# A minibinder against the strand and helix surface of a UPF0738 protein

The binder covers a mixed surface on the UPF0738 protein BLi01253/BL05110 from Bacillus licheniformis. The target's strands present a patch of aliphatic and aromatic side chains rimmed by charges, and a helical region alongside offers hydrogen-bonding partners. The 89-residue minibinder meets both with its strands and their adjoining loops.

Target sequence: MQNRIEITEANLRNDRLVLTSEINDGAERKPAGRMLTDSDHFAFVYILEQDESFEYVILNEGIWSDLKAALDAGLPVFLHIGNTELELNGFHDELGYLIENIKDNANYGEEMEERVKRIFL

Starting binder: GYVLEIQILGNPDVSAEEIVEVAKELGVEKVLAAESGKNLFFKIPDPSEELAEKVIARMEEIVKKLNEDLKGRRATLFVSFYPSKEELQ

In silico complex, binder last:
Amino acid sequence: MQNRIEITEANLRNDRLVLTSEINDGAERKPAGRMLTDSDHFAFVYILEQDESFEYVILNEGIWSDLKAALDAGLPVFLHIGNTELELNGFHDELGYLIENIKDNANYGEEMEERVKRIFL
Amino acid sequence: GYVLEIQILGNPDVSAEEIVEVAKELGVEKVLAAESGKNLFFKIPDPSEELAEKVIARMEEIVKKLNEDLKGRRATLFVSFYPSKEELQ
């Protein structure tokens, strides 16, 4: 059971990377500071908390180049929802851990490893 | 109170539901679970220190057993046990 937020656009600005979705409600969300992978769909997932449940920010392969650029530049990553931007804390550390965990790890499958290597390594 | 967070990355064959059942057997009343692909994340609000230690030890056993059967695969356990923001006041 997942509440998914699909990222439609990633915009690298001078001071941050801003991720945009189609969600435009006023619900308050808290970044969990944790990430997962969805190796079956070639995506990374950032976890948000809303009330007593989780929402999944889906970071598909189409924006991975922008994520790499933000990592290389040391820029914080924000999610644009409604009229605000929410900083996704822990993003760099978590993404880095996931990339290293995927490297040479058969649990994720060869295709996921190759796609991650092509863009992030 | 405290918060216990658990990540199991590169999970070959253990479902979030199985881990939740294990936690409840140890006495956890509430656990929030996320599962995506081969990765699991759990947040257990306000466990006692004794309960947290039991849960952590059990997760270490589970991941150790998962890694005993590997053929180039590995599962990784990350654990964080920290006071909530209210507790830092």

All structures and binding effects here are computed rather than measured, so they may be mistaken. Each round makes one mutation in the template, the best design so far, and is compared with it.

## Round 1: A34Q

The A34Q variant is predicted to engage the target much less strongly than the starting template. Binder Ala34, on the second strand, rests against target Phe54 and Tyr56. Glutamine gives no reliable pose, probably because the space beside these rings suits little more than a methyl group.

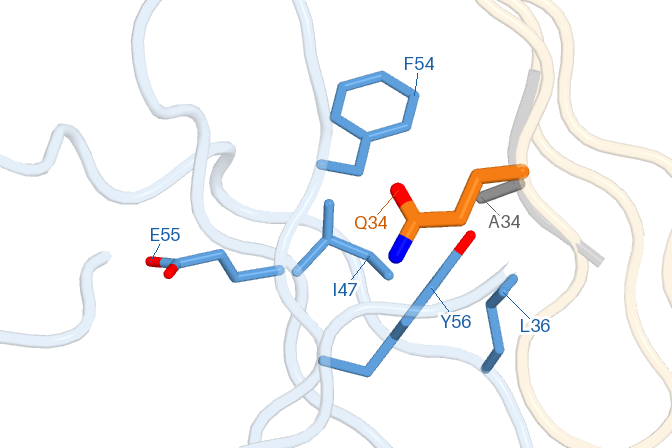
A34Q overlaid on the template's pose, with the old side chain gray, the new one orange, and target residues including Phe54 and Tyr56 blue. Here and below, any dashes link polar atoms that lie close in one sampled model; the text goes by what most predictions agree on, which may be fewer bonds.

## Round 2: G10W

G10W is expected to make the binder far less potent than the template. The backbone of binder Gly10, in a loop, hydrogen-bonds to target Asn107 and Tyr108. The tryptophan variant cannot be placed with confidence, and its bulk may obstruct that close approach.

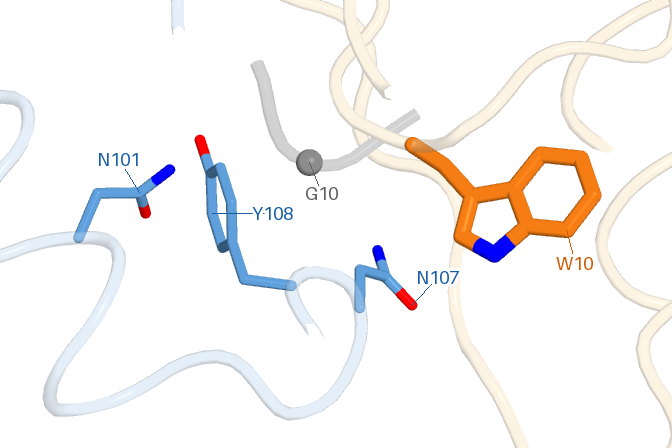
G10W beside target Asn101, Asn107 and Tyr108.

## Round 3: K43E

The K43E change badly hurts predicted binding. Binder Lys43, on the third strand, lies against target Glu49 and forms a salt bridge with it. No dependable pose emerges for glutamate, which would presumably turn that attraction into repulsion.

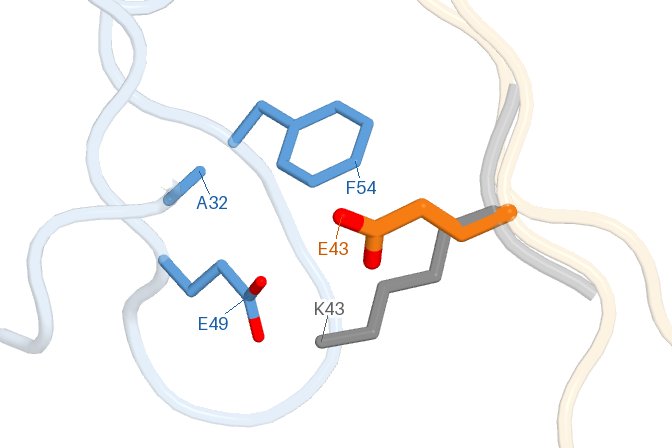
K43E overlaid on the template's pose, near target Glu49 and Phe54.

## Round 4: G10M

Computationally, the binder carrying G10M binds very unfavorably compared with the template. Its pose is uncertain, so the loop's bonds to target Asn107 and Tyr108 cannot be followed. Methionine is slimmer and more flexible than tryptophan, which suggests that even an adaptable side chain is hard to fit here.

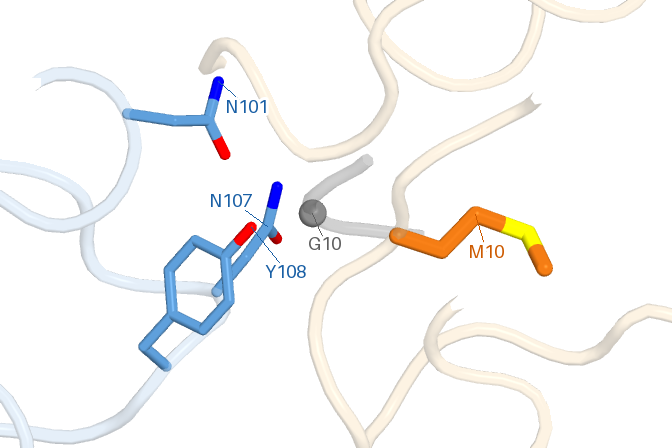
G10M overlaid on the template's pose, near target Asn107 and Tyr108.

## Round 5: F41W

The F41W variant is modelled as engaging the target less strongly than the template. Binder Phe41, on the third strand, nestles among target Arg34, Leu36 and Phe54. Tryptophan yields no trustworthy pose, and its larger ring system may overfill the site.

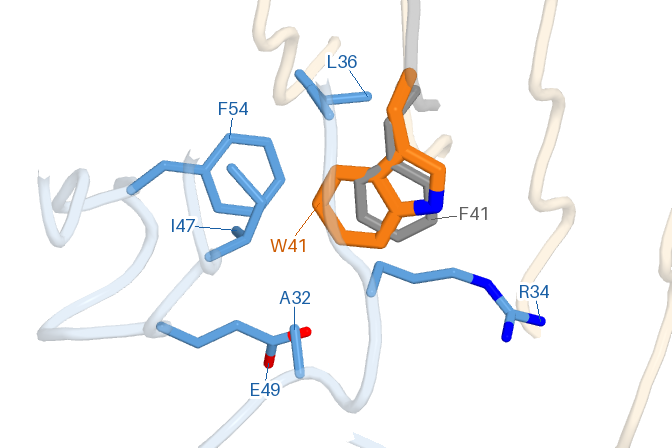
F41W among target Arg34, Leu36, Ile47 and Phe54.

## Round 6: G72Y

G72Y is predicted to make the binder more potent, and it joins the template. Binder Gly72, in a loop, makes a main-chain hydrogen bond with target Ala106, whereas tyrosine only grazes target Asn105, Ala106 and Asn107. Elsewhere, the backbone of binder Glu35 gains a bond to target Tyr56, and binder Gln7 loses one to target Glu94. These exchanges do not readily explain the gain.

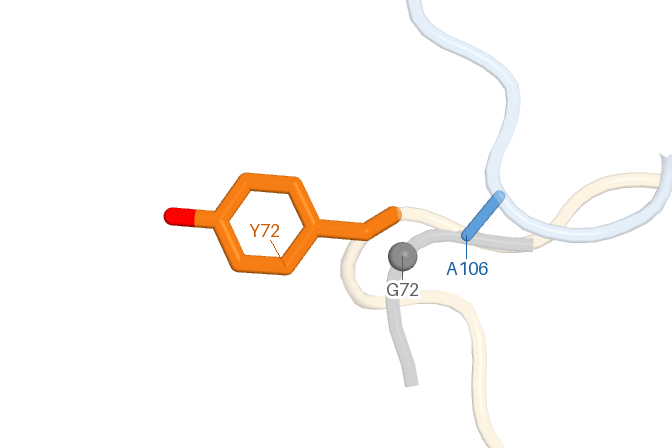
G72Y beside target Ala106.

## Round 7: S36V

The S36V change helps predicted binding and is carried forward. Binder Ser36, on the second strand, touches target Leu36 and hydrogen-bonds to the backbone of target Thr37. Valine gives up that bond but fits against target Leu36, Asp38, Val45 and Tyr56. The broader packing of this strand-favoring residue seems to outweigh the lost hydrogen bonds, including those from binder Glu35 and Asn39 to target Tyr56 and Thr37, respectively.

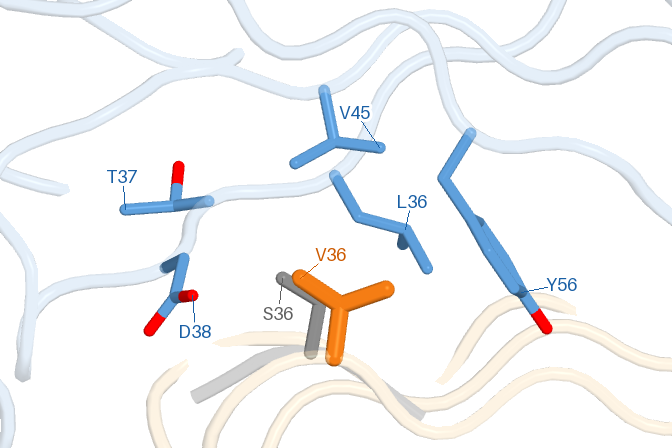
S36V among target Leu36, Thr37, Asp38, Val45 and Tyr56.

## Round 8: F41L

In the calculations, the binder carrying F41L binds unfavorably compared with the template. Leucine meets the same target residues as phenylalanine now does: Arg34, Leu36, Ile47 and Phe54. It may fill the space less completely than a flat ring. Binder Gln7 also loses its bond to the backbone of target Met35.

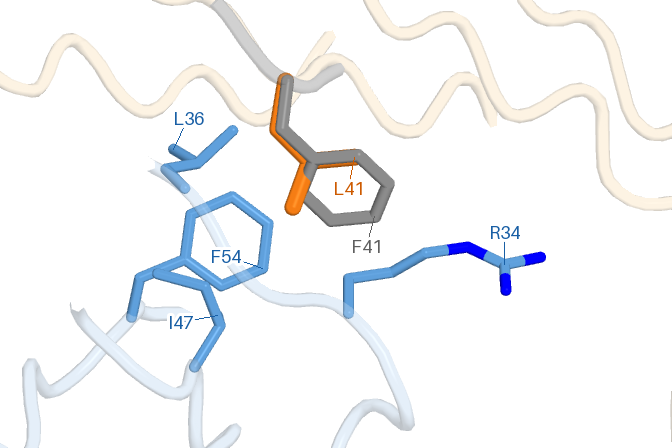
F41L among target Arg34, Leu36, Ile47 and Phe54.

## Round 9: L32F

The L32F variant is expected to engage the target less strongly than the template. Either side chain at this second-strand position leans on target Glu52 and Phe54, so the larger ring finds no new partner. Binder Arg74 stops packing against target Asn105, but the contacts offer no clear cause.

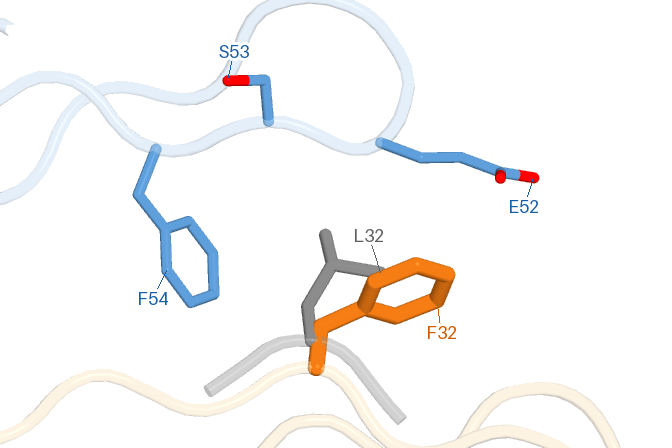
L32F beside target Glu52, Ser53 and Phe54.

## Round 10: Q7K

Q7K raises the binder's predicted potency and enters the template. Binder Gln7, on the first strand, at this point hydrogen-bonds to target Glu94 and the backbone of target Met35. Lysine keeps the backbone bond and forms a salt bridge with Glu94. The charge pairing plausibly supplies the gain, even as binder Asn39 loses its bond to target Tyr108.

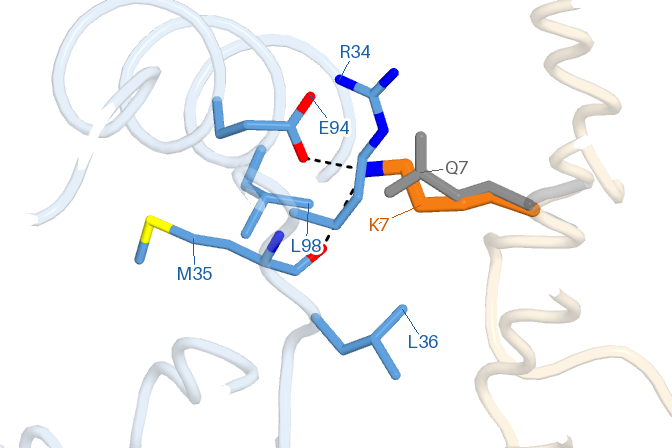
Q7K near target Arg34, Met35, Leu36 and Glu94.

## Round 11: F41L

The F41L change, now made alongside binder Lys7, hurts predicted binding. Both side chains again contact target Arg34, Leu36, Ile47 and Phe54, while binder Asn11 loses its hydrogen bonds to target Ser39 and Asn107. The same outcome on two templates supports a preference for the phenyl ring's shape.

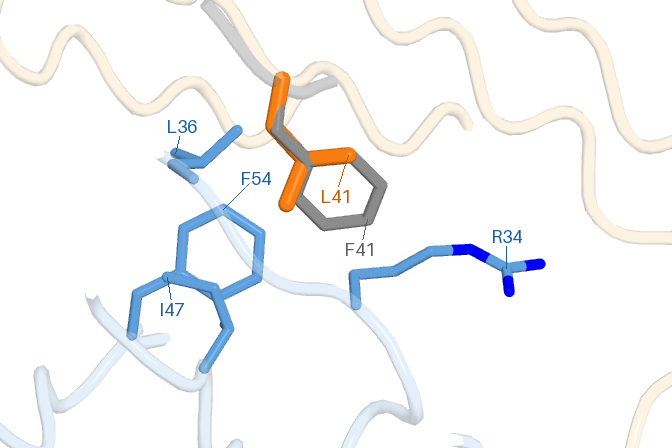
F41L with target Arg34, Leu36, Ile47 and Phe54.

## Round 12: Y72G

Computationally, the binder carrying Y72G binds comparably to the template, which keeps Tyr72. The tyrosine only brushes target Asn107, and glycine restores the main-chain bond to target Ala106. Tyrosine's earlier advantage may therefore depend on the rest of the binder.

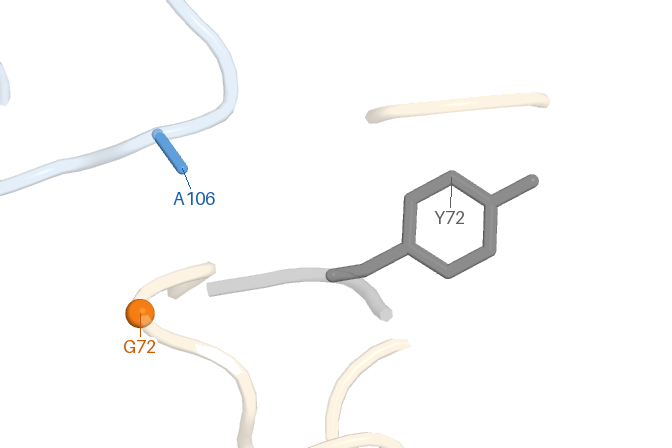
Y72G beside target Ala106, with the template overlaid on the variant's pose.

## Round 13: N39L

The N39L variant is predicted to engage the target far less strongly than the template. Binder Asn39, on the third strand, hydrogen-bonds to the backbone of target Thr37. Leucine produces no convincing pose. It is similar in size but nonpolar, so it may leave that backbone group without a partner.

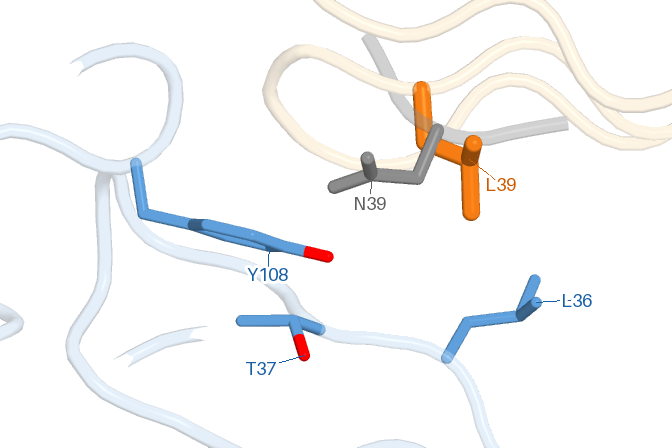
N39L near target Leu36, Thr37 and Tyr108.

## Round 14: E35V

E35V is expected to leave the binder less potent than the template. Neither glutamate nor valine at this second-strand position holds a steady contact with the target. Contacts shift around binder Leu9 and Asn11, but they do not explain the loss, which may be indirect.

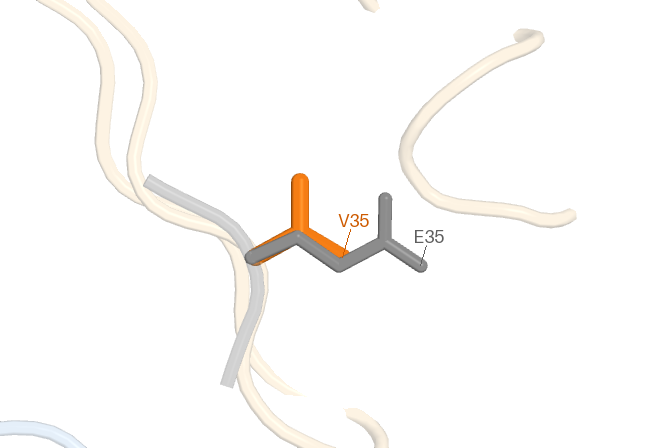
E35V, with no target residue close enough to be drawn.

## Round 15: A34R

The A34R change severely hurts modelled binding. Binder Ala34 touches both target Phe54 and Tyr56, whereas arginine retains only Phe54. Like glutamine, it is long and polar, and both results point to a tight, nonpolar site.

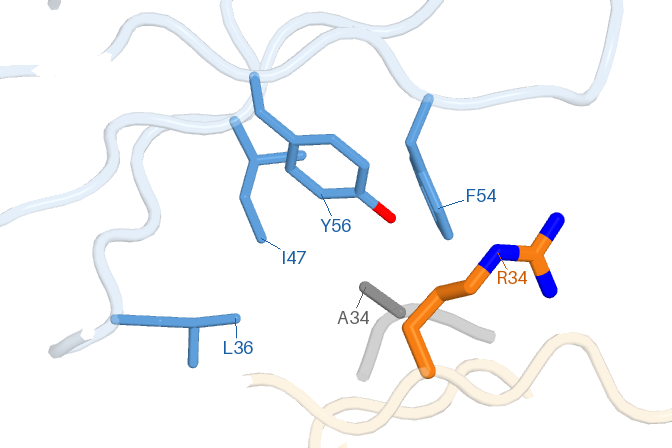
A34R near target Leu36, Ile47, Phe54 and Tyr56.

## Round 16: G10W

By calculation, the binder carrying G10W binds unfavorably compared with the current template. This time tryptophan can be placed, lying against target Asn107 and hydrogen-bonding to its backbone. Glycine's bond to target Tyr108 is gone, however, consistent with a side chain disturbing the loop's fit.

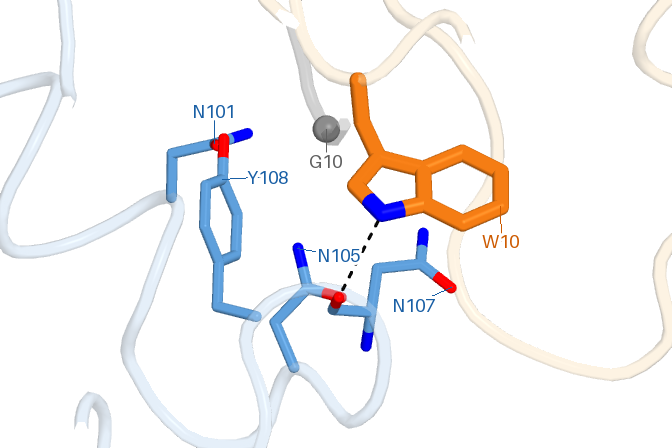
G10W beside target Asn101, Asn105, Asn107 and Tyr108.

## Round 17: K43V

The K43V variant is predicted to engage the target less strongly than the template. Valine touches target Phe54 but forfeits lysine's salt bridge to target Glu49. The penalty is milder than that of K43E on the starting template, as one would expect if removing the charge costs less than reversing it.

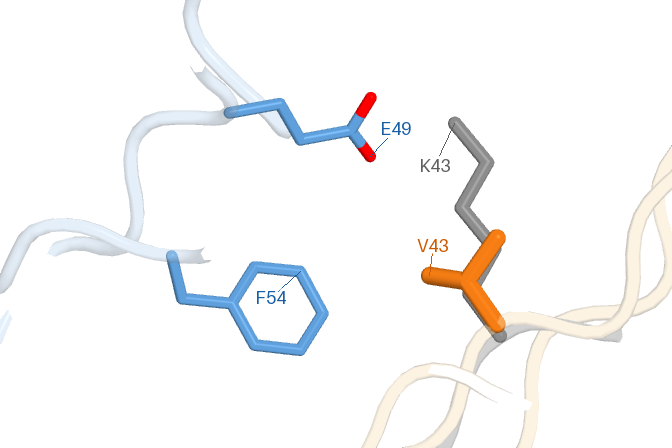
K43V beside target Glu49 and Phe54.

## Round 18: F78V

F78V is expected to make the binder more potent than the template, and it is kept. Binder Phe78, on the fourth strand, has no consistent target contact, while valine settles against target Tyr97. Binder Lys38 also gains a salt bridge to target Asp40, and binder Lys7 packs against target Arg34, although binder Asn11 loses its bonds to target Ser39 and Asn107. The smaller side chain may let the strands seat more comfortably.

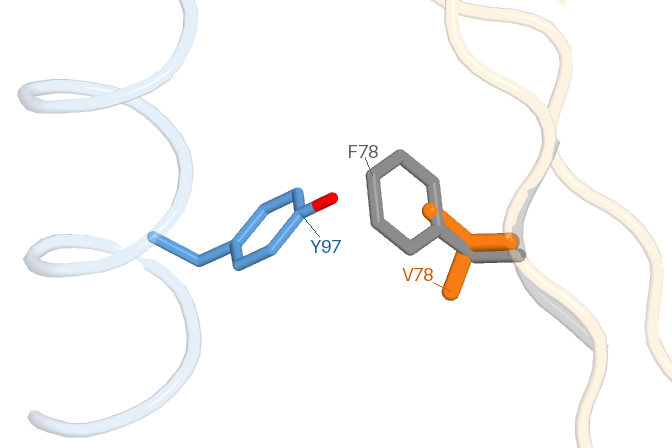
F78V beside target Tyr97.

## The design with Q7K, S36V, G72Y and F78V

The best design overall carries these four mutations. It is predicted to bind far better than the starting binder, with a confidently modelled interface.

Final binder: GYVLEIKILGNPDVSAEEIVEVAKELGVEKVLAAEVGKNLFFKIPDPSEELAEKVIARMEEIVKKLNEDLKYRRATLVVSFYPSKEELQ

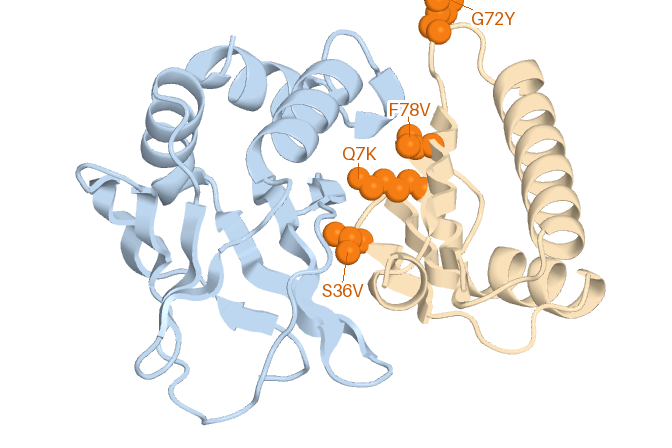
The whole final complex, with the target pale blue, the binder pale orange and the side chains that differ from the start as orange spheres.

## What this target wants from a binder

The predictions favor closely sized nonpolar side chains over target Leu36, Ile47, Phe54 and Tyr56. On the binder, that means Leu32, a small Ala34, a branched Val36 and an aromatic Phe41, with a compact Val78 against target Tyr97 in the helical region.

Around this patch they favor complementary charges, especially binder Lys7 against target Glu94 and binder Lys43 against target Glu49. They also favor binder Gly10, whose backbone reaches target Asn107 and Tyr108, and a hydrogen-bonding Asn39 on the binder. Binder Glu35 is preferred to valine for unclear reasons, while binder Tyr72 appears dispensable in a later template.

The changes to avoid, on these predictions, are long polar side chains at binder position 34, bulk at 10, an acid at 43 and leucine at 39, each of which can bring a large loss. Enlarging Leu32, making Phe41 larger or smaller, or removing the charge of Lys43 also weakens the binder's modelled hold on the target.